Substitutions in a nanobody against a response regulator receiver domain

How does a binder grip a helical surface on which greasy methionines lie among charged side chains? It must cover the nonpolar parts without leaving polar groups buried and unpartnered. That is the problem posed here to a nanobody by a response regulator receiver domain from Verrucomicrobiota. Every structure and binding effect below is a computational prediction, not a measurement.

Target sequence: MNTILLVEDDPACAAMLRTALNTFGHQVVLAPDGKQALRLFDPQSMNVAVVDLMMPEMDGMELIMRLQEREPGVRVIAMTGGGRGKPEAYLRMAERLGAVKSLAKPFPLEALRQAVGECLDA

Starting nanobody: QVQLVESGGGLVQPGGSLRLSCAASRSLSDALLMGWYRQAPGKERESVASHYLTGEITYADSVKGRFTISRDNAKNTVYLQMNSLKPEDTAVYYCTTFYSSDKRYSWGQGTQVTVSS

Predicted complex (target, then binder):
Amino acid sequence: MNTILLVEDDPACAAMLRTALNTFGHQVVLAPDGKQALRLFDPQSMNVAVVDLMMPEMDGMELIMRLQEREPGVRVIAMTGGGRGKPEAYLRMAERLGAVKSLAKPFPLEALRQAVGECLDA
Amino acid sequence: QVQLVESGGGLVQPGGSLRLSCAASRSLSDALLMGWYRQAPGKERESVASHYLTGEITYADSVKGRFTISRDNAKNTVYLQMNSLKPEDTAVYYCTTFYSSDKRYSWGQGTQVTVSS
């Protein structure tokens, strides 16, 4: 049993992703922003984080950096959305940080299942 | 480990300006992030300005339009130009860097900025 930190500020998206991750057999701790994500992160039980890079209160990249500072072994799945900023620049930084996967919204739920499985197998 | 040395803090009147400097002992061209944080008495340390390796710059909402981060790679130095200073800007200002090889923030010892009549 694996606990996944899900960081998503859109309640409808968060509910859908939580349900999908639960169906894949994972426990989920949901944080609506980066501040709560850092407060809820438990490196002893959470090896994978799914993070929305375009969160309102905290840059998703800063969250990834802080999570890795607390636990260098944490695997990060970065969700990118359309519209704001330059997703390619964020992806290049995520690669240098060693984030394992990026998923561009909208993505099929099977892509999420596979990305999580690969992070846990690594 | 990188060493970071801040300078340029001091006492200034509201509406005044200061320029903070941070000299790094390690090449800034390898840092994913260079930035400034601040901590006021009784508060948590908060981000003020960040300059990412990609060229992206972010500012806290409270300082947008008043503060400017810049860097000089030849001198391994990052700067914070602070204009239109307010009493709310009073804090210890810390220089920080994040290197992907270290996966951690490194911090200077801080420089005090006091905005008071």

Residues are numbered sequentially along each chain, without an antibody numbering scheme. Each mutant carries one nanobody substitution and is compared with the parent, the best design up to that point.

Would the p.Glu56Leu mutant bind less well than the starting design? No, it is predicted to bind better, and it becomes the parent. In CDR2, both Glu56 and Leu56 rest against the target's Tyr90, and a nonpolar side chain plausibly suits that ring better than a carboxylate. The wider interface also shifts: the binder's Tyr52 and Thr58 gain hydrogen bonds to the target's Asp59, and its Leu32 reaches the target's Met93, while contacts with the target's Arg96 and Leu97 thin out.

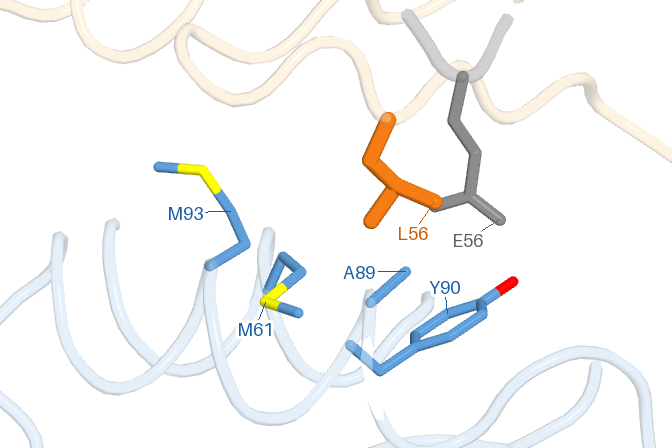
Close-up of p.Glu56Leu, with the old side chain gray, the new one orange, and target residues Met61, Ala89, Tyr90 and Met93 blue. These views use one predicted model apiece and draw its polar contacts as dashes; the text goes by what most predictions agree on, which may be fewer bonds.

What would you expect from p.Leu32Trp? Expect much weaker binding, according to the prediction. Leu32, in CDR1, lies against the target's Met93 and Leu97, whereas the tryptophan mutant cannot be placed reliably on the target. The indole may be too bulky for this spot.

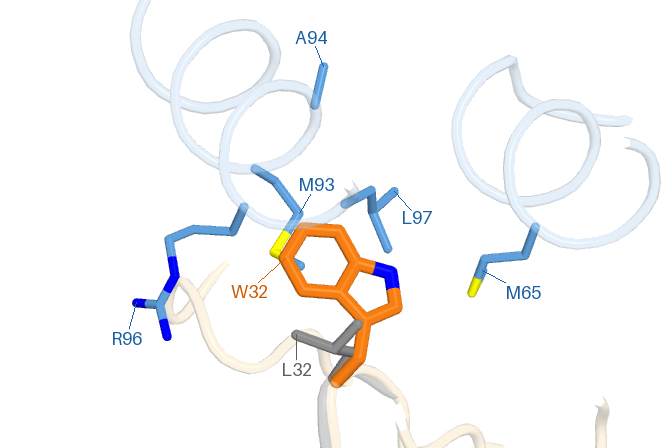
The p.Leu32Trp mutant laid onto the parent's pose, near target Met93, Arg96 and Leu97.

Is the p.Tyr105Phe mutant a tighter or a looser binder than the parent? Tighter, by prediction, so Phe105 is carried forward. Either CDR3 residue lies against the target's Met65, Arg66 and Glu69, with a backbone hydrogen bond to Glu69. The tyrosine hydroxyl has no evident partner, so removing it may lower the cost of burying the ring. The gain comes even though the binder's Tyr52 loses its bond to the target's Asp59.

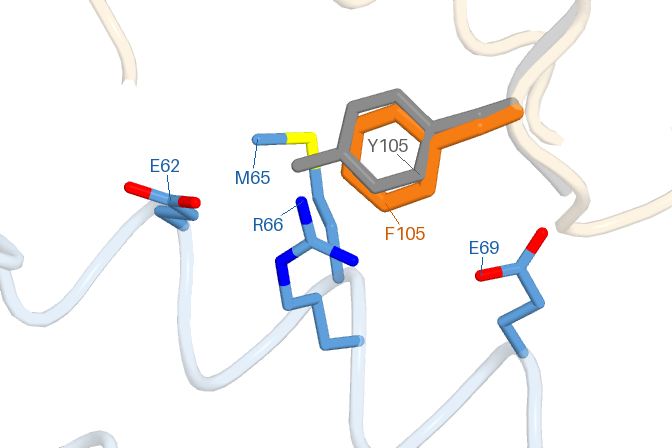
Close-up of p.Tyr105Phe with target Glu62, Met65, Arg66 and Glu69.

What is p.Leu33Tyr likely to do to binding? Next to nothing is predicted, and the parent stays. Both CDR1 side chains touch only the target's Met65, so the larger ring seems to fit without adding anything.

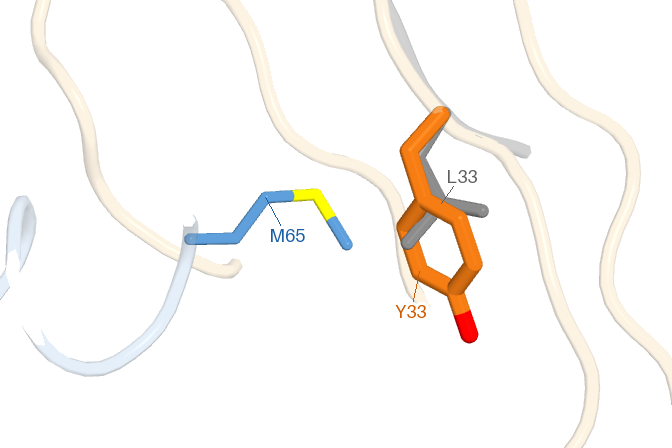
Close-up of p.Leu33Tyr with target Met65.

Is p.Phe105Gln a mutant you would regret ordering? Probably, since predicted binding gets far worse. Phe105 spans the target's Met65, Arg66 and Glu69, but with glutamine no dependable binding arrangement emerges. A flexible, polar amide is presumably a poor replacement for a flat, nonpolar face.

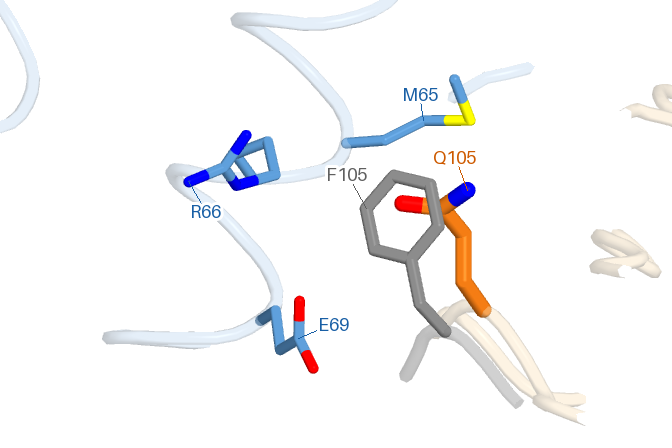
Close-up of p.Phe105Gln with target Met65, Arg66 and Glu69.

Would the p.Phe98Met mutant bind less well than the parent? Yes, far less well in the model. Phe98, in CDR3, sits on the target's Met65, and the mutant's placement becomes uncertain. Methionine is also hydrophobic, so the ring's shape or rigidity seems to matter.

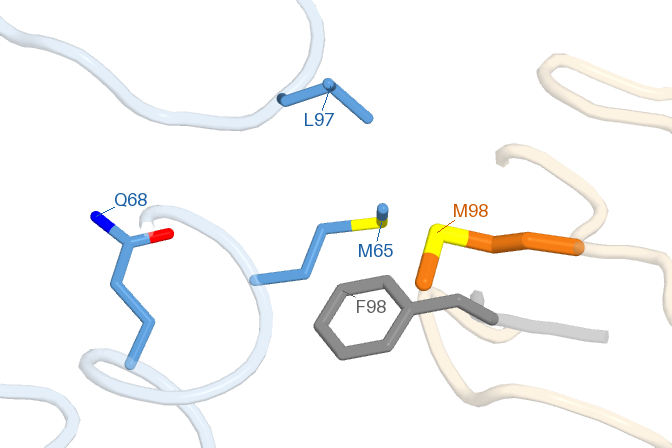
Close-up of p.Phe98Met with target Met65, Gln68 and Leu97.

What would you expect from p.Phe98Tyr? Expect roughly unchanged binding in the model, so Phe98 stays. Tyrosine keeps the contact with the target's Met65, consistent with a need for a ring, and adds a hydrogen bond to the target's Gln68. That bond may only repay the cost of taking the hydroxyl out of water.

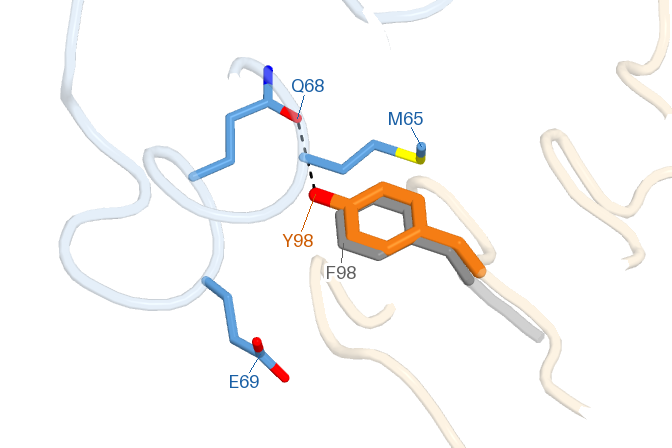
Close-up of p.Phe98Tyr with target Met65, Gln68 and Glu69.

Is the p.Arg104His mutant tighter or looser than the parent? Neither; predicted affinity is about the same, and arginine is kept. In CDR3, Arg104 leans on the target's Glu69, while histidine forms a hydrogen bond to it. Either polar side chain appears acceptable beside this carboxylate.

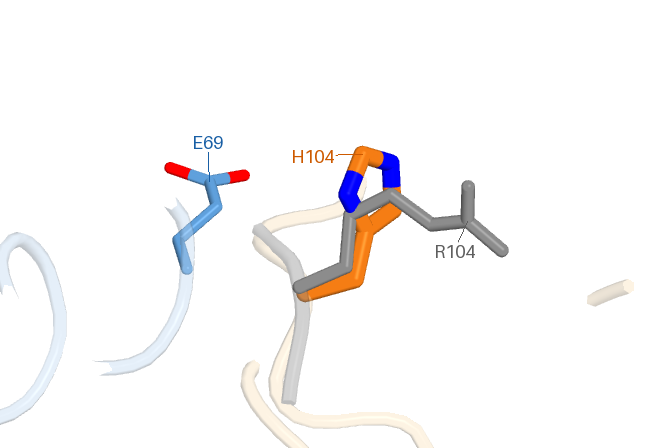
Close-up of p.Arg104His with target Glu69.

What is p.Tyr52Phe likely to do to binding? It is predicted to diminish it greatly. Both CDR2 rings contact the target's Met61, Met65 and Met93, and the only loss is between the binder's Lys103 and the target's Gln68. The hydroxyl can reach the target's Asp59, but this parent lacks that bond, so the contacts do not explain so large a drop.

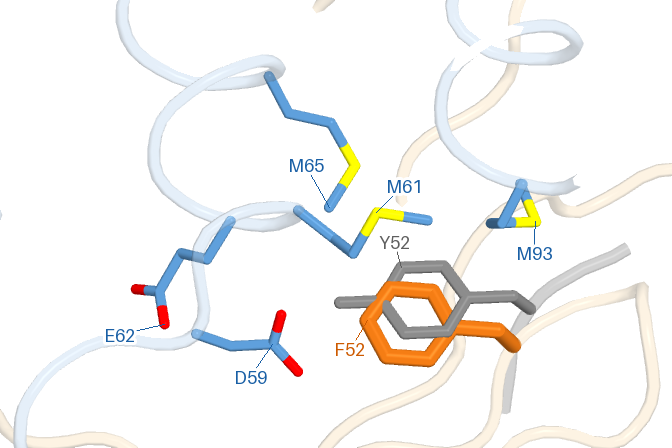
Close-up of p.Tyr52Phe with target Asp59, Met61, Met65 and Met93.

Would you regret ordering p.Phe105Leu? Probably, because computed binding falls sharply. Leucine keeps the target's Met65 but gives up Arg66 and Glu69, including the backbone hydrogen bond, which suggests it is too small to replace the ring. Elsewhere, the binder's Tyr52 and Lys103 come away from the target's Met65 and Gln68, respectively. New contacts with the target's Arg96 and Leu97 do not compensate.

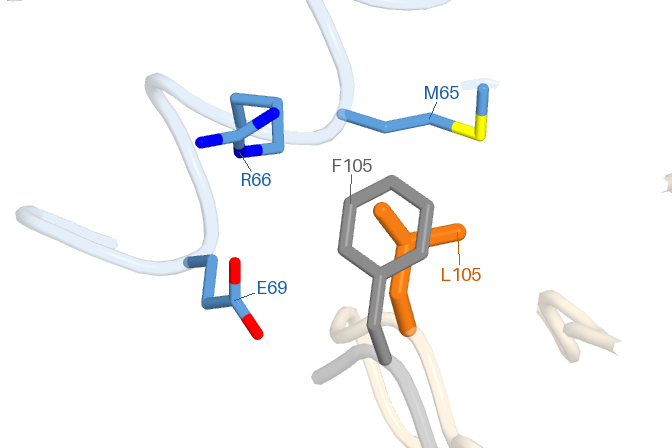
Close-up of p.Phe105Leu with target Met65, Arg66 and Glu69.

Would the p.Lys103Pro mutant bind less well than the parent? Yes, the prediction is much worse. Lys103, in CDR3, lies along the target's Gln68 and Pro72 and forms a hydrogen bond to the Pro72 backbone. With proline, no convincing complex is found. Proline cannot donate a hydrogen bond and may also distort the loop.

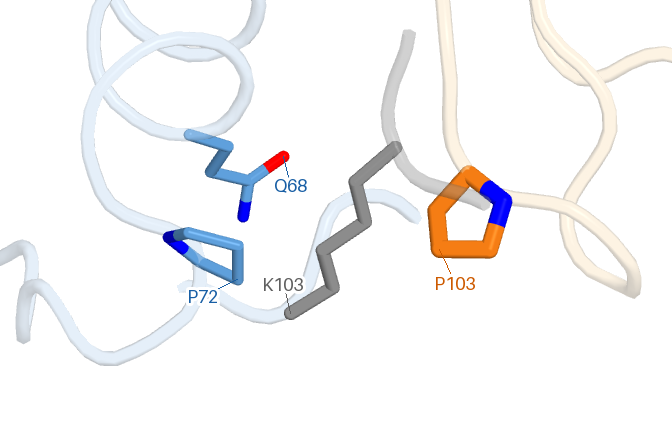
The p.Lys103Pro mutant laid onto the parent's pose, near target Gln68 and Pro72.

What would you expect from p.Thr54Ser? Expect weaker binding, the model says. Both CDR2 residues touch the target's Met93, but serine lacks a methyl group and probably covers it less fully. The binder's Lys103 also loses contact with the target's Gln68.

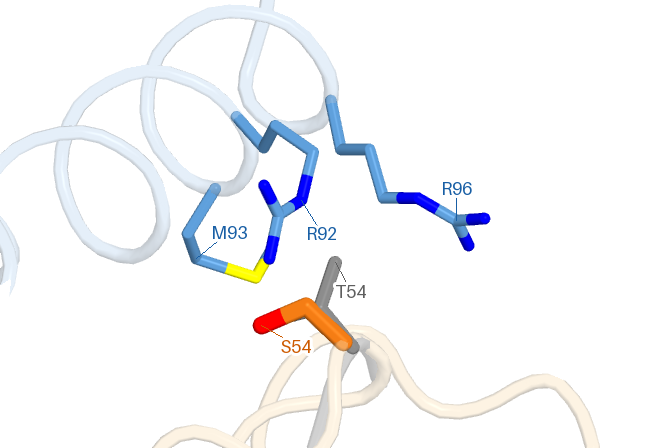
Close-up of p.Thr54Ser with target Arg92, Met93 and Arg96.

Is the p.Phe105Trp mutant tighter or looser than the parent? Much looser, by prediction. Tryptophan retains all of phenylalanine's contacts and adds the target's Glu62, while the binder's Lys103 slips off the target's Gln68. The contacts alone do not account for the drop, though the larger ring may fit awkwardly.

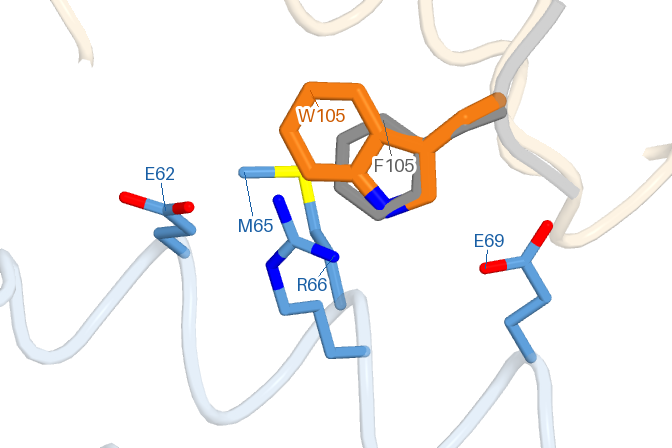
Close-up of p.Phe105Trp with target Glu62, Met65, Arg66 and Glu69.

What is p.Leu53Ile likely to do to binding? It is predicted to enhance it, and this mutant becomes the parent. Leu53, in CDR2, only grazes the target's Met93 and Arg96, whereas isoleucine settles against both. Branching nearer the backbone may put nonpolar bulk where these long side chains can meet it. The binder's Tyr52 also regains its hydrogen bond to the target's Asp59.

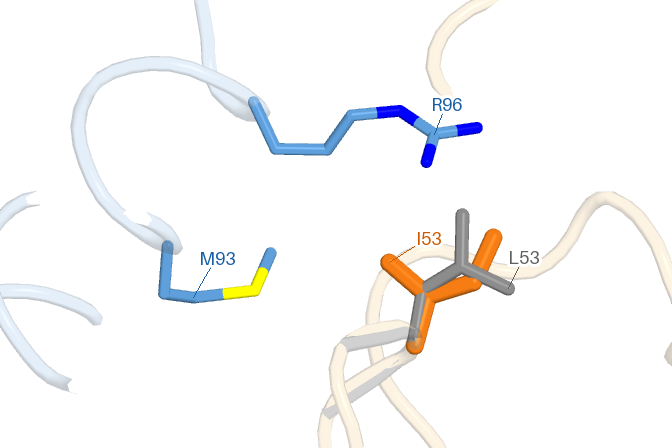
Close-up of p.Leu53Ile with target Met93 and Arg96.

Would you regret ordering p.Met34Val? Not really; predicted binding is essentially unchanged, and Met34 stays. Neither CDR1 residue makes lasting contact with the target. The binder's Tyr52 and Thr58 both lose their bonds to the target's Asp59, which suggests those bonds are not decisive.

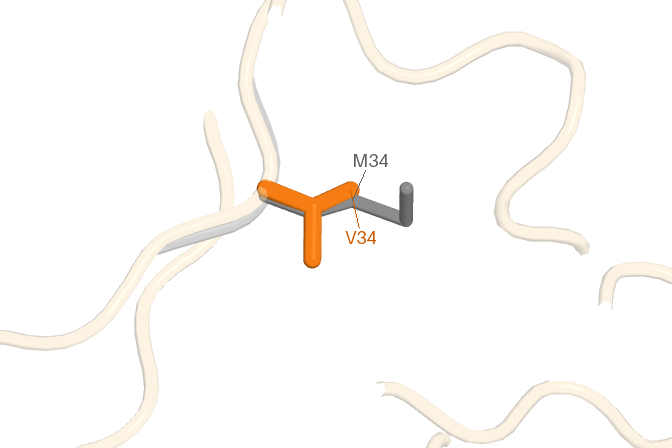
Close-up of p.Met34Val, with no target residue near enough to be drawn.

Would p.Phe105Trp, now made alongside Ile53, bind less well than the parent? Yes, it is again predicted to be far worse. The indole touches the target's Glu62 as well as Met65, Arg66 and Glu69, but this time the backbone hydrogen bond to Glu69 disappears. That fits the idea of a ring too large to seat properly.

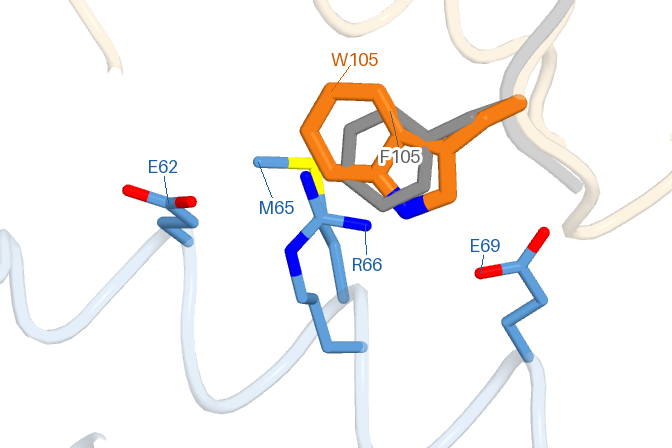
Close-up of p.Phe105Trp in the Ile53 background, with target Glu62, Met65, Arg66 and Glu69.

What would you expect from p.Phe105Glu? Expect a steep fall in predicted binding. The ring covering the target's Met65, Arg66 and Glu69 is gone, and the mutant finds no trustworthy position. Its carboxylate would sit near the target's Glu62 and Glu69, although the similar result with neutral glutamine suggests that losing the ring is enough.

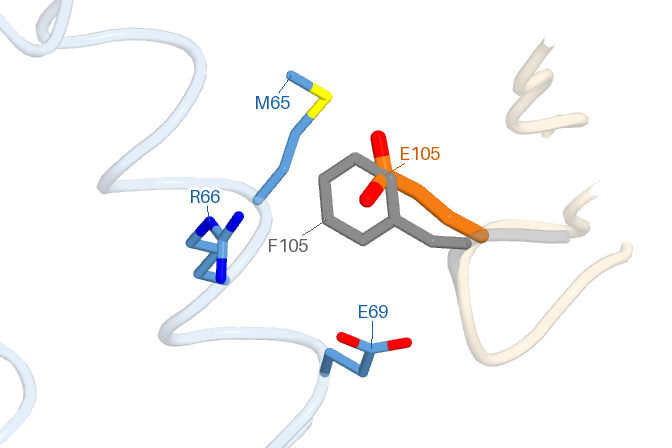
The p.Phe105Glu mutant laid onto the parent's pose, near target Met65, Arg66 and Glu69.

The best design overall combines p.Glu56Leu, p.Tyr105Phe and p.Leu53Ile. It is predicted to bind far better than the starting nanobody, with a confidently modelled interface.

Final nanobody: QVQLVESGGGLVQPGGSLRLSCAASRSLSDALLMGWYRQAPGKERESVASHYITGLITYADSVKGRFTISRDNAKNTVYLQMNSLKPEDTAVYYCTTFYSSDKRFSWGQGTQVTVSS

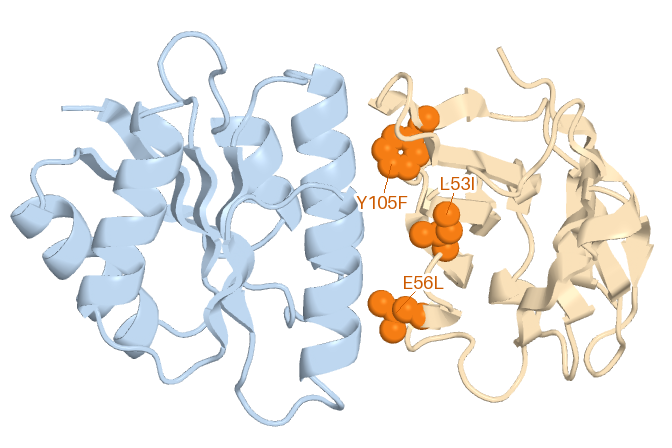
The final complex, with the target pale blue, the binder pale orange, and side chains that differ from the start as orange spheres.

The predictions favor a binder that covers the target's Met65 and Met93 with closely fitted side chains. Around Met65 they call for six-membered rings at three binder positions: phenylalanine over tyrosine at 105, either one at 98, and tyrosine at 52. Around the target's Tyr90, Met93, Arg96 and Leu97, they favor compact, branched residues: the binder's Leu32, Ile53, Thr54 and Leu56. At the edge, the binder's Lys103 is worth keeping, and its framework Tyr37 forms a hydrogen bond to the target's Glu62, though that position is untested.

Binder positions 33, 34 and 104 tolerate the substitutions tried. The predictions argue against tryptophan at 32 or 105, leucine or the polar glutamine and glutamate at 105, methionine at 98, proline at 103, and trimming the hydroxyl from Tyr52 or the methyl from Thr54. On this surface, an extra contact or hydrogen bond seems to count for less than a side chain of the proper size and shape.